# Mutating a minibinder against a macro domain protein

The target was a macro domain-containing protein, or one domain of it: MIQYKIGDLVDALKSGEVSSIGHQANCFNTMNSGVAKAIRLAFPNAYEADCLTEKGDKAKLGKLTCVEYERDDETVGLIYNLYGQYNYGYDAKGYTNYEALRGALLNMRIDLETAVSFGGEDWKKVGFPKIGAGLGGGDWDTIARIIEDTFEGYDVTVYTLQ

The starting design was an 80-residue minibinder: MKEKIKKILEELEELEKKKGIKSLAPKGFLWAGSILEPPNLDFIKNEKDRKEYKKILKRLNKLKVTPFELRRIYREMKKK

A model of the two together, with the target as the first chain:
């Protein structure tokens, strides 16, 4: 189900190796560290969309914001900010809310079902970092199971920089 | 359902043009409204205009359209 690859998640979206990517965001409009910072720097509109949500709003948990990236060949990729944690920190305490992450991932899958219906099977190619596990403090084995359950039948690739 | 969505998006565009409101749609911000509560609209300074814009977004959100479907319909409206 999940393929693991050493590589840059940002480059994978830009090249079309994957049609969409998801990453975990907090509810405080920061995107200042880890993968979230890399996404903010590479895709400024992803941060702009995050900033249109209310800072500190717990109602974001389990939801997402989504933006487009237009490639040089005019094809489109999608970037999902997945609200799987409320607060944030640098101490690796358990900030990941597994039920919120599950809900956000499910909402991403539902949106991508529409993409597949209108745009074809290429939209089943999705990329993630080890979402929720780094600074979010979540258990990767648990998160990987959530991803496998949610994206059954999809081509899921998890990228690490090693 | 597609025609309802198009009409609401047209209402939104008409208000944006009439009041000089910066459109959120080209940056993907409109898509957040279909899954989240209406976004923070403090960039719209006039309170009455902000409330009217928010009401239109809420009507769109109640249709439970996926972000991809909404983006697709918007792109079709803008192609010539």
């Amino acid at each position: 189900m999940i393929q693991y690859k050493i590589g840059d998640l940002v480059d994978a979206l830009k090249s079309g190796e994957v049609s969409s990517i998801g990453h975990q965001a907090n509810c405080f409009n920061t995107m200042n560290s880890g993968v979230a910072k890399a996404i903010r720097l590479a895709f400024p509109n992803a941060y702009e969309a995050d900033c249109l949500t209310e800072k500190g709003d717990k109602a974001k948990l389990g939801k997402l914001t989504c933006v487009e990236y237009e490639r040089d060949d005019e094809t489109v990729g999608l970037i999902y900010n997945l609200y799987g944690q409320y607060n944030y920190g640098y101490d690796a305490k358990g900030y990941t809310n597994y039920e919120a992450l599950r809900g956000a991932l499910l909402n991403m899958r539902i949106d991508l079902e529409t993409a597949v219906s209108f745009g074809g099977e290429d939209w089943k190619k999705v990329g993630f970092p080890k979402i929720g596990a780094g600074l979010g403090g979540g258990d990767w084995d648990t998160i990987a199971r959530i991803i496998e359950d949610t994206f059954e039948g999809y081509d899921v690739t998890v990228y690490t920089l090693q | 359902m597609k025609e309802k969505i198009k009409k609401i998006l047209e209402e939104l565009e008409e208000l944006e043009k009439k009041k000089g409101i910066k459109s959120l749609a080209p940056k993907g911000f409109l898509w957040a409204g279909s899954i989240l509560e209406p976004p923070n609209l403090d960039f719209i300074k006039n309170e009455k205009d902000r409330k009217e814009y928010k009401k239109i977004l809420k009507r769109l959100n109640k249709l439970k359209v996926t972000p991809f479907e909404l983006r697709r319909i918007y792109r079709e409206m803008k192609k010539k």

The site spanned helices and strands. In the starting model, the binder's third helix lay against a largely hydrophobic patch of target L78, T114, A115, F118 and W123, bordered by acidic E68 and D111. Binder loop residues reached target E48 and L52.

All structures and outcomes here were computed, and none was checked by experiment. Mutations always refer to the binder, and each mutant was built on and compared with the baseline, the best design up to that point.

## 1. L24I/F68L

Loop residue L24 rested on target L52, while F68 in helix 3 covered the hydrophobic patch. The mutant ranked worse and could not be placed reliably. Leucine may have covered too little of the patch, although L24I could also have contributed.

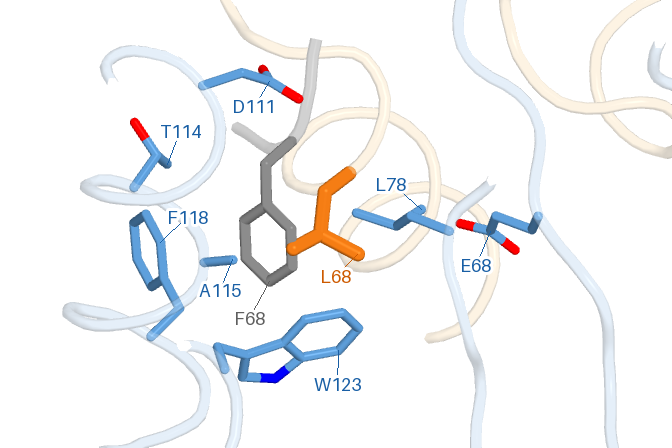
F68L near target L78, F118 and W123, with the old side chain gray, the new one orange and target residues blue. Each close-up shows one of several predicted models, with close polar atoms joined by dashes; a bond that most other predictions lack is treated as absent in the text.

## 2. L24R/R75Q

Here the leucine touching target L52 became charged, and R75, which formed a salt bridge from helix 3 to target E68, became neutral. The pair was predicted to weaken binding. No dependable pose emerged, but glutamine cannot form a salt bridge, which offered one explanation.

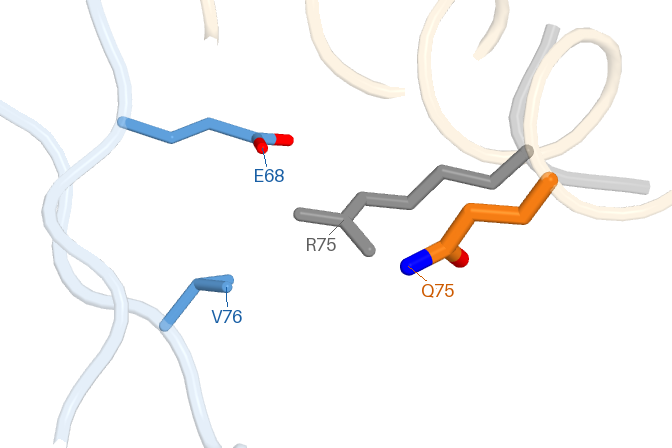
R75Q beside target E68 and V76.

## 3. N40V/F68W

Loop residue N40 shared a backbone hydrogen bond with target L52, and F68 occupied the hydrophobic patch. This mutant came out behind in the prediction, with its placement uncertain. Tryptophan may have been too bulky, or branched valine may have strained the loop.

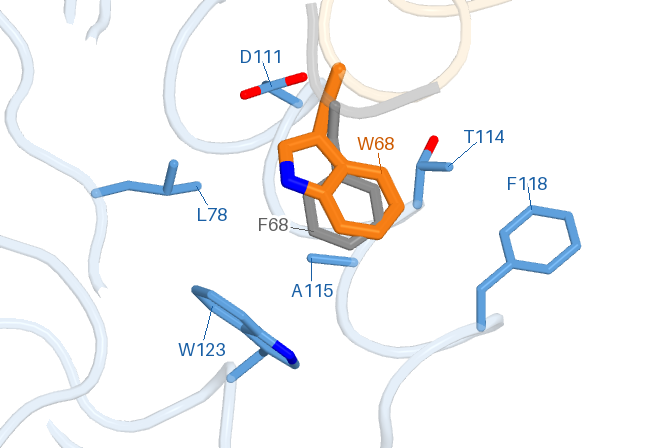
F68W among target L78, A115, F118 and W123.

## 4. L24V/F68L/R75N

These mutations altered the contacts of L24 with target L52, F68 with the patch, and R75 with target E68. The mutant ranked far worse. Its pose was unresolved, but shrinking two hydrophobic side chains while removing a charge plausibly compounded the losses.

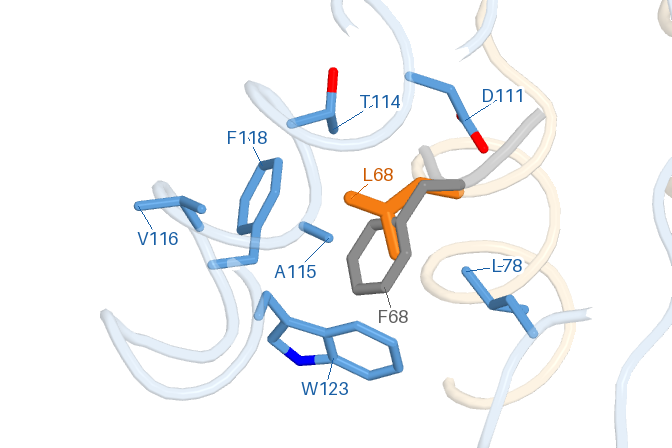
F68L near target L78 and F118, with the mutant overlaid on the earlier design's pose.

## 5. P67Y/F68R

In helix 3, P67 lay against target D111, next to F68 on the patch. Replacing both was expected to hurt, and the model found no convincing placement. Arginine's charge probably suited the nonpolar surface poorly, though the tyrosine's effect could not be separated.

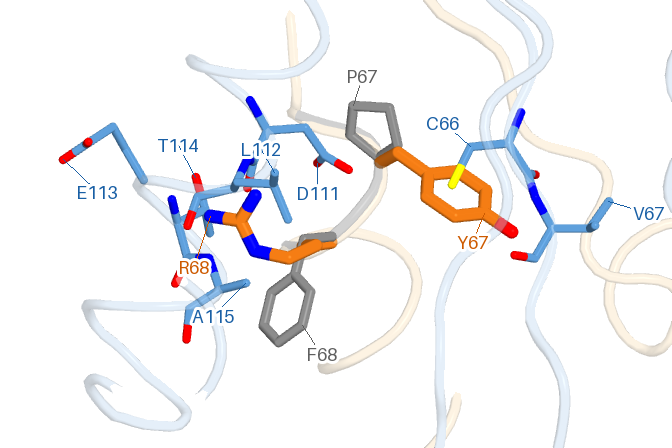
P67Y/F68R near target C66, D111 and A115, superimposed on the earlier design's pose.

## 6. R72L/R75K

Farther along helix 3, R72 leaned on target F118 and R75 paired with target E68. The prediction was essentially unchanged, so the starting design remained the baseline. Both replacements kept those contacts, although binder R71 lost its salt bridge to target D111. Leucine apparently stood in for arginine's nonpolar stem, and lysine for its charge.

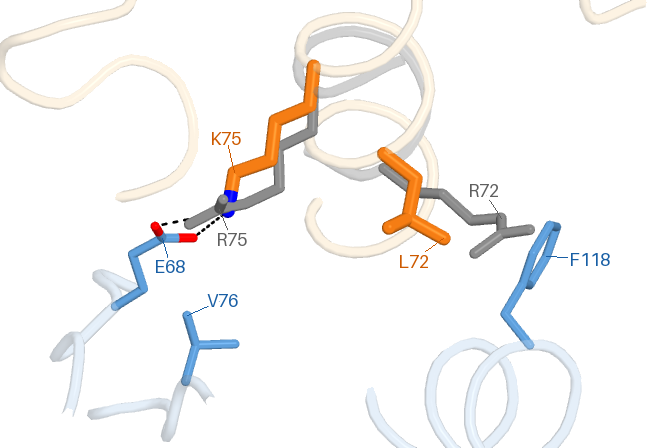
R72L/R75K with target E68, V76 and F118.

## 7. F29E/F68I/R71A

Loop residue F29 had no stable target contact, F68 covered the patch, and R71 in helix 3 touched target L78 and formed salt bridges with target E68 and D111. The combination ranked worse and gave no trustworthy pose. Losing the ring at 68 and the charge at 71 may have loosened the helix's hold.

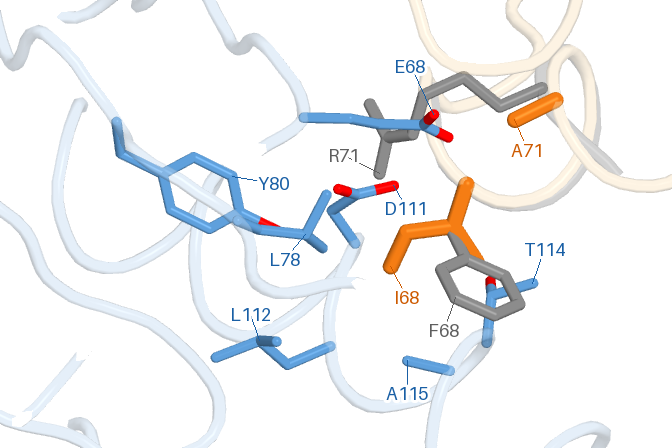
F68I/R71A near target E68, L78 and D111, overlaid on the earlier design's pose.

## 8. F29T/P67K

Of these two residues, only P67 consistently touched the target, at D111. The mutations were predicted to weaken binding. Lysine near an aspartate might seem attractive, but the pose was too uncertain for contacts to explain the result.

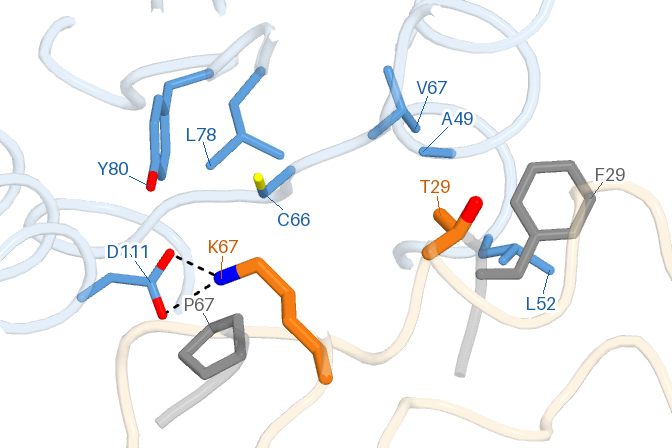
F29T/P67K with target L52, C66 and D111.

## 9. L15F/A32D

Neither L15 in helix 1 nor A32 in the loop made a lasting contact with the target. The mutant came out far ahead in the prediction and became the baseline.

Binder D32 now lay against target K63 and made a backbone hydrogen bond with target N107, while F15 stayed out of steady contact. Elsewhere, binder L30 met target T65, and binder W31 and T66 both engaged target D111, though binder R71 left target L78. Aspartate beside a positive lysine may have settled the loop onto the target, but an indirect contribution from F15 remained possible.

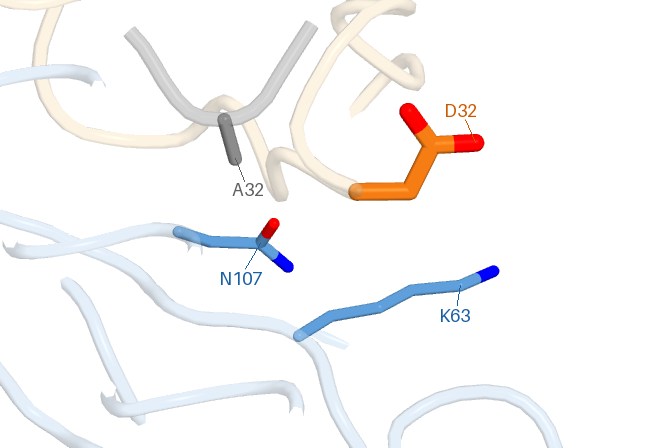
A32D beside target K63 and N107, with the old binder overlaid on the new pose.

## 10. N40F/F68R

In the new baseline, N40 touched target E54 as well as bonding to the backbone of target L52, and F68 still covered the patch. This pair ranked far worse.

F40 kept the old contacts and added target T53. R68 retained the backbone hydrogen bond to target D111, but touched only A115 of the patch. Binder T66 and E69 also lost contact with target T114 and F118, respectively. Uncovering the patch was the likelier cause.

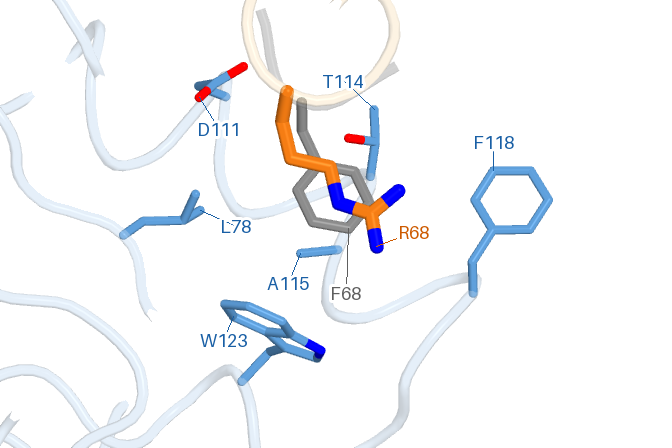
F68R among target L78, A115, F118 and W123.

## 11. P67H/F68Y

The mutations replaced P67, against target D111, and its neighbor F68, on the patch. Together they were predicted to strengthen binding, and both were carried forward.

Y68 preserved phenylalanine's contacts, while H67 reached target C66 and made a backbone hydrogen bond with target D111. Some interactions disappeared, including binder K22 with target E48, binder L30 with target T65, and binder T66 with target D111. Tyrosine probably fitted because it kept the six-membered ring, but neither mutation could be credited alone.

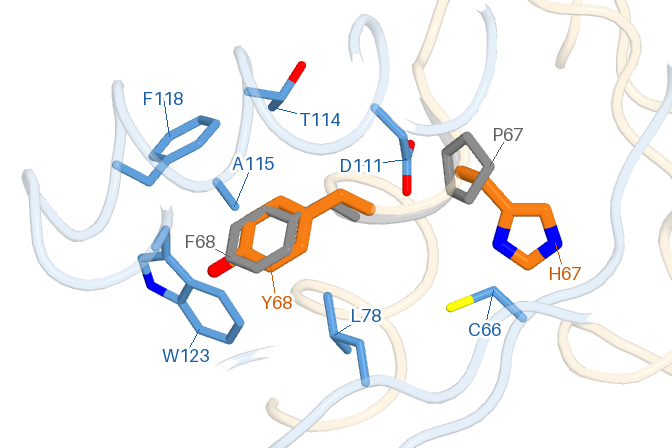
P67H/F68Y with target C66, D111, F118 and W123.

## 12. W31K/D32K

In the loop, W31 paired its backbone with target L64 and nestled against target L64, N107, I110 and D111. D32 adjoined target K63 and N107. Two lysines were expected to hurt greatly, and no clear pose remained. They removed a broad aromatic surface and may have been repelled by target K63.

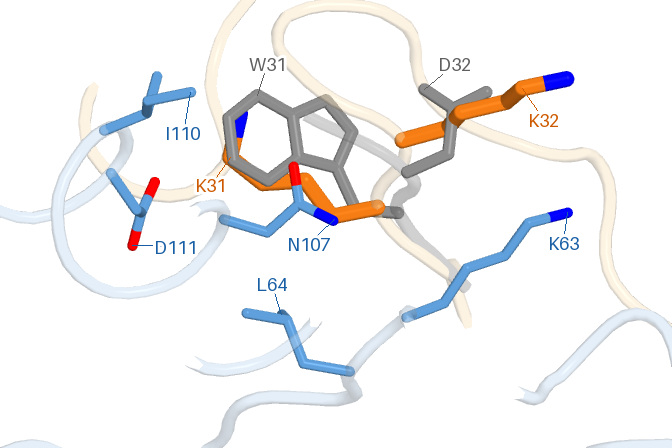
W31K/D32K near target K63, L64, N107 and I110.

## 13. L24A/D32L/G33N

Among these loop residues, L24 touched target L52, D32 met target K63 and N107, and G33 grazed target N107 and I110. The mutant fell far behind in the prediction and lacked a reliable pose. Losing the aspartate, or crowding the space left by glycine, may have unseated the loop.

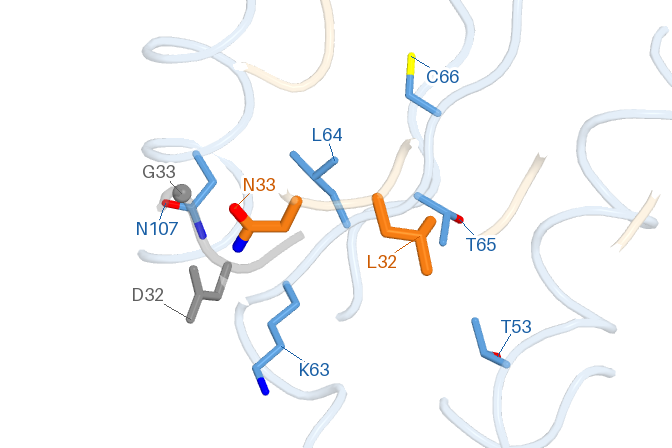
D32L/G33N near target K63, L64 and N107, superimposed on the earlier design's pose.

## 14. E37K/Y68L/R71V

Loop residue E37 formed a salt bridge with target K63, and Y68 covered the patch. R71 touched target C66 and E68 and paired with target D111. Predicted binding weakened sharply, leaving the placement unclear. Charge reversal in the loop and smaller side chains in the helix probably disturbed both regions.

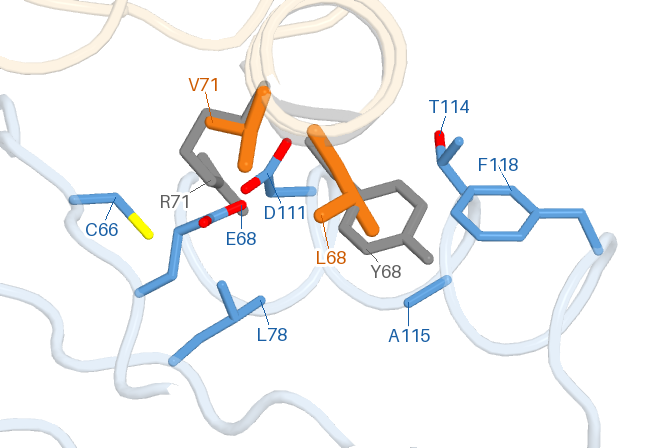
Y68L/R71V with target C66, E68, D111 and F118.

## 15. K22P/H67P/R71H

Loop residue K22 no longer had a steady partner. H67, here returned to proline, contacted target C66 and D111, as did R71, which also touched target E68. The mutant ranked better and became the baseline.

H71 gave up the salt bridge to target D111 but hydrogen-bonded to the backbone of target C66. P67 rested on target C66 and D111, and P22 made no stable contact. Binder L30 picked up target T53 and T65, and binder T66 regained its bond to target D111, while binder L24 and K27 lost some packing. The histidine's bond or stiffening by the prolines may have outweighed those losses.

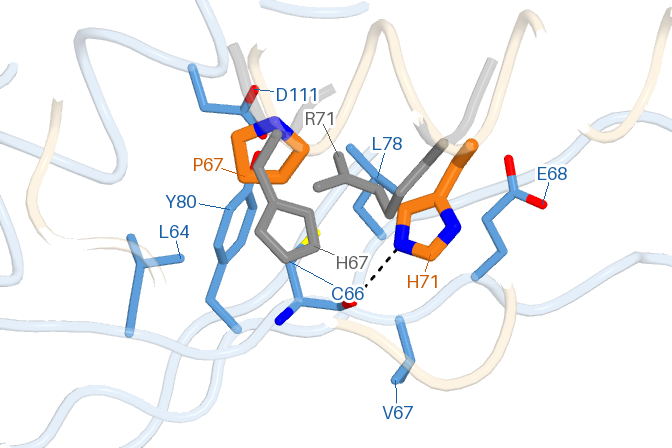
H67P/R71H beside target C66, E68 and D111.

## 16. L30V/W31R

Loop residue L30 sat among target T53, K60, K63, T65 and Y83, while W31 lay against target L64, N107, I110 and D111. The mutations were predicted to weaken binding greatly.

V30 only brushed target L64 and T65. R31 kept the backbone bond but turned toward target T53 and K63, forming a salt bridge with target D57. Binder D32 lost its bond to target N107, and binder E37 its salt bridge to target K63. The new charge pair apparently could not repay the disrupted packing.

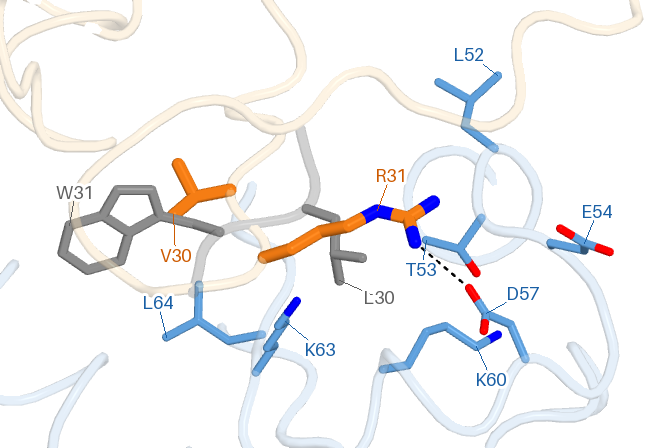
L30V/W31R near target T53, D57, K63 and L64.

## What the predictions favored

The best design was mutant 15, which carried L15F/K22P/A32D/F68Y/R71H and ranked far better than the start: MKEKIKKILEELEEFEKKKGIPSLAPKGFLWDGSILEPPNLDFIKNEKDRKEYKKILKRLNKLKVTPYELHRIYREMKKK

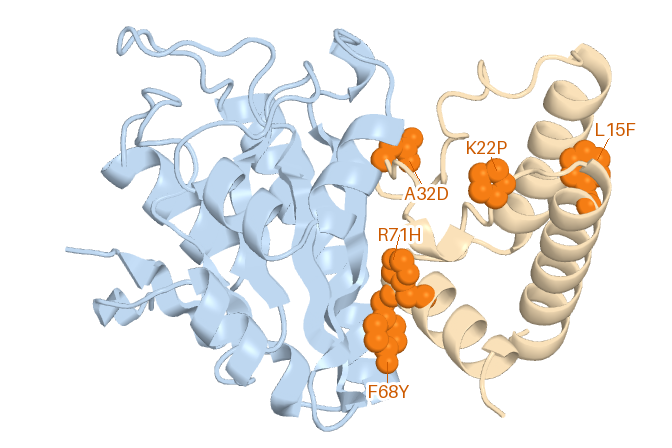
The final complex, with the target pale blue, the binder pale orange and side chains that differ from the start as orange spheres.

Two binder regions carried the modelled interface, though every mutant combined mutations, so preferences at single positions remained inferences. In helix 3, the predictions favored phenylalanine or tyrosine at 68 for the hydrophobic patch, proline or histidine at 67, and histidine or arginine at 71. Position 72 accepted arginine or leucine against target F118, and 75 suited a positive charge facing target E68.

In the loop, they favored leucine at 30 and tryptophan at 31 for packing, acidic residues at 32 and 37 beside target K63, and a backbone able to pair with target L64. Binder K27 and P39, never varied, held the edge at target E48 and L52.

The predictions argued against aliphatic, charged or oversized residues at binder position 68, small side chains at 30 or 71, loss of the charge at 75, and positive charges at 31, 32 or 37.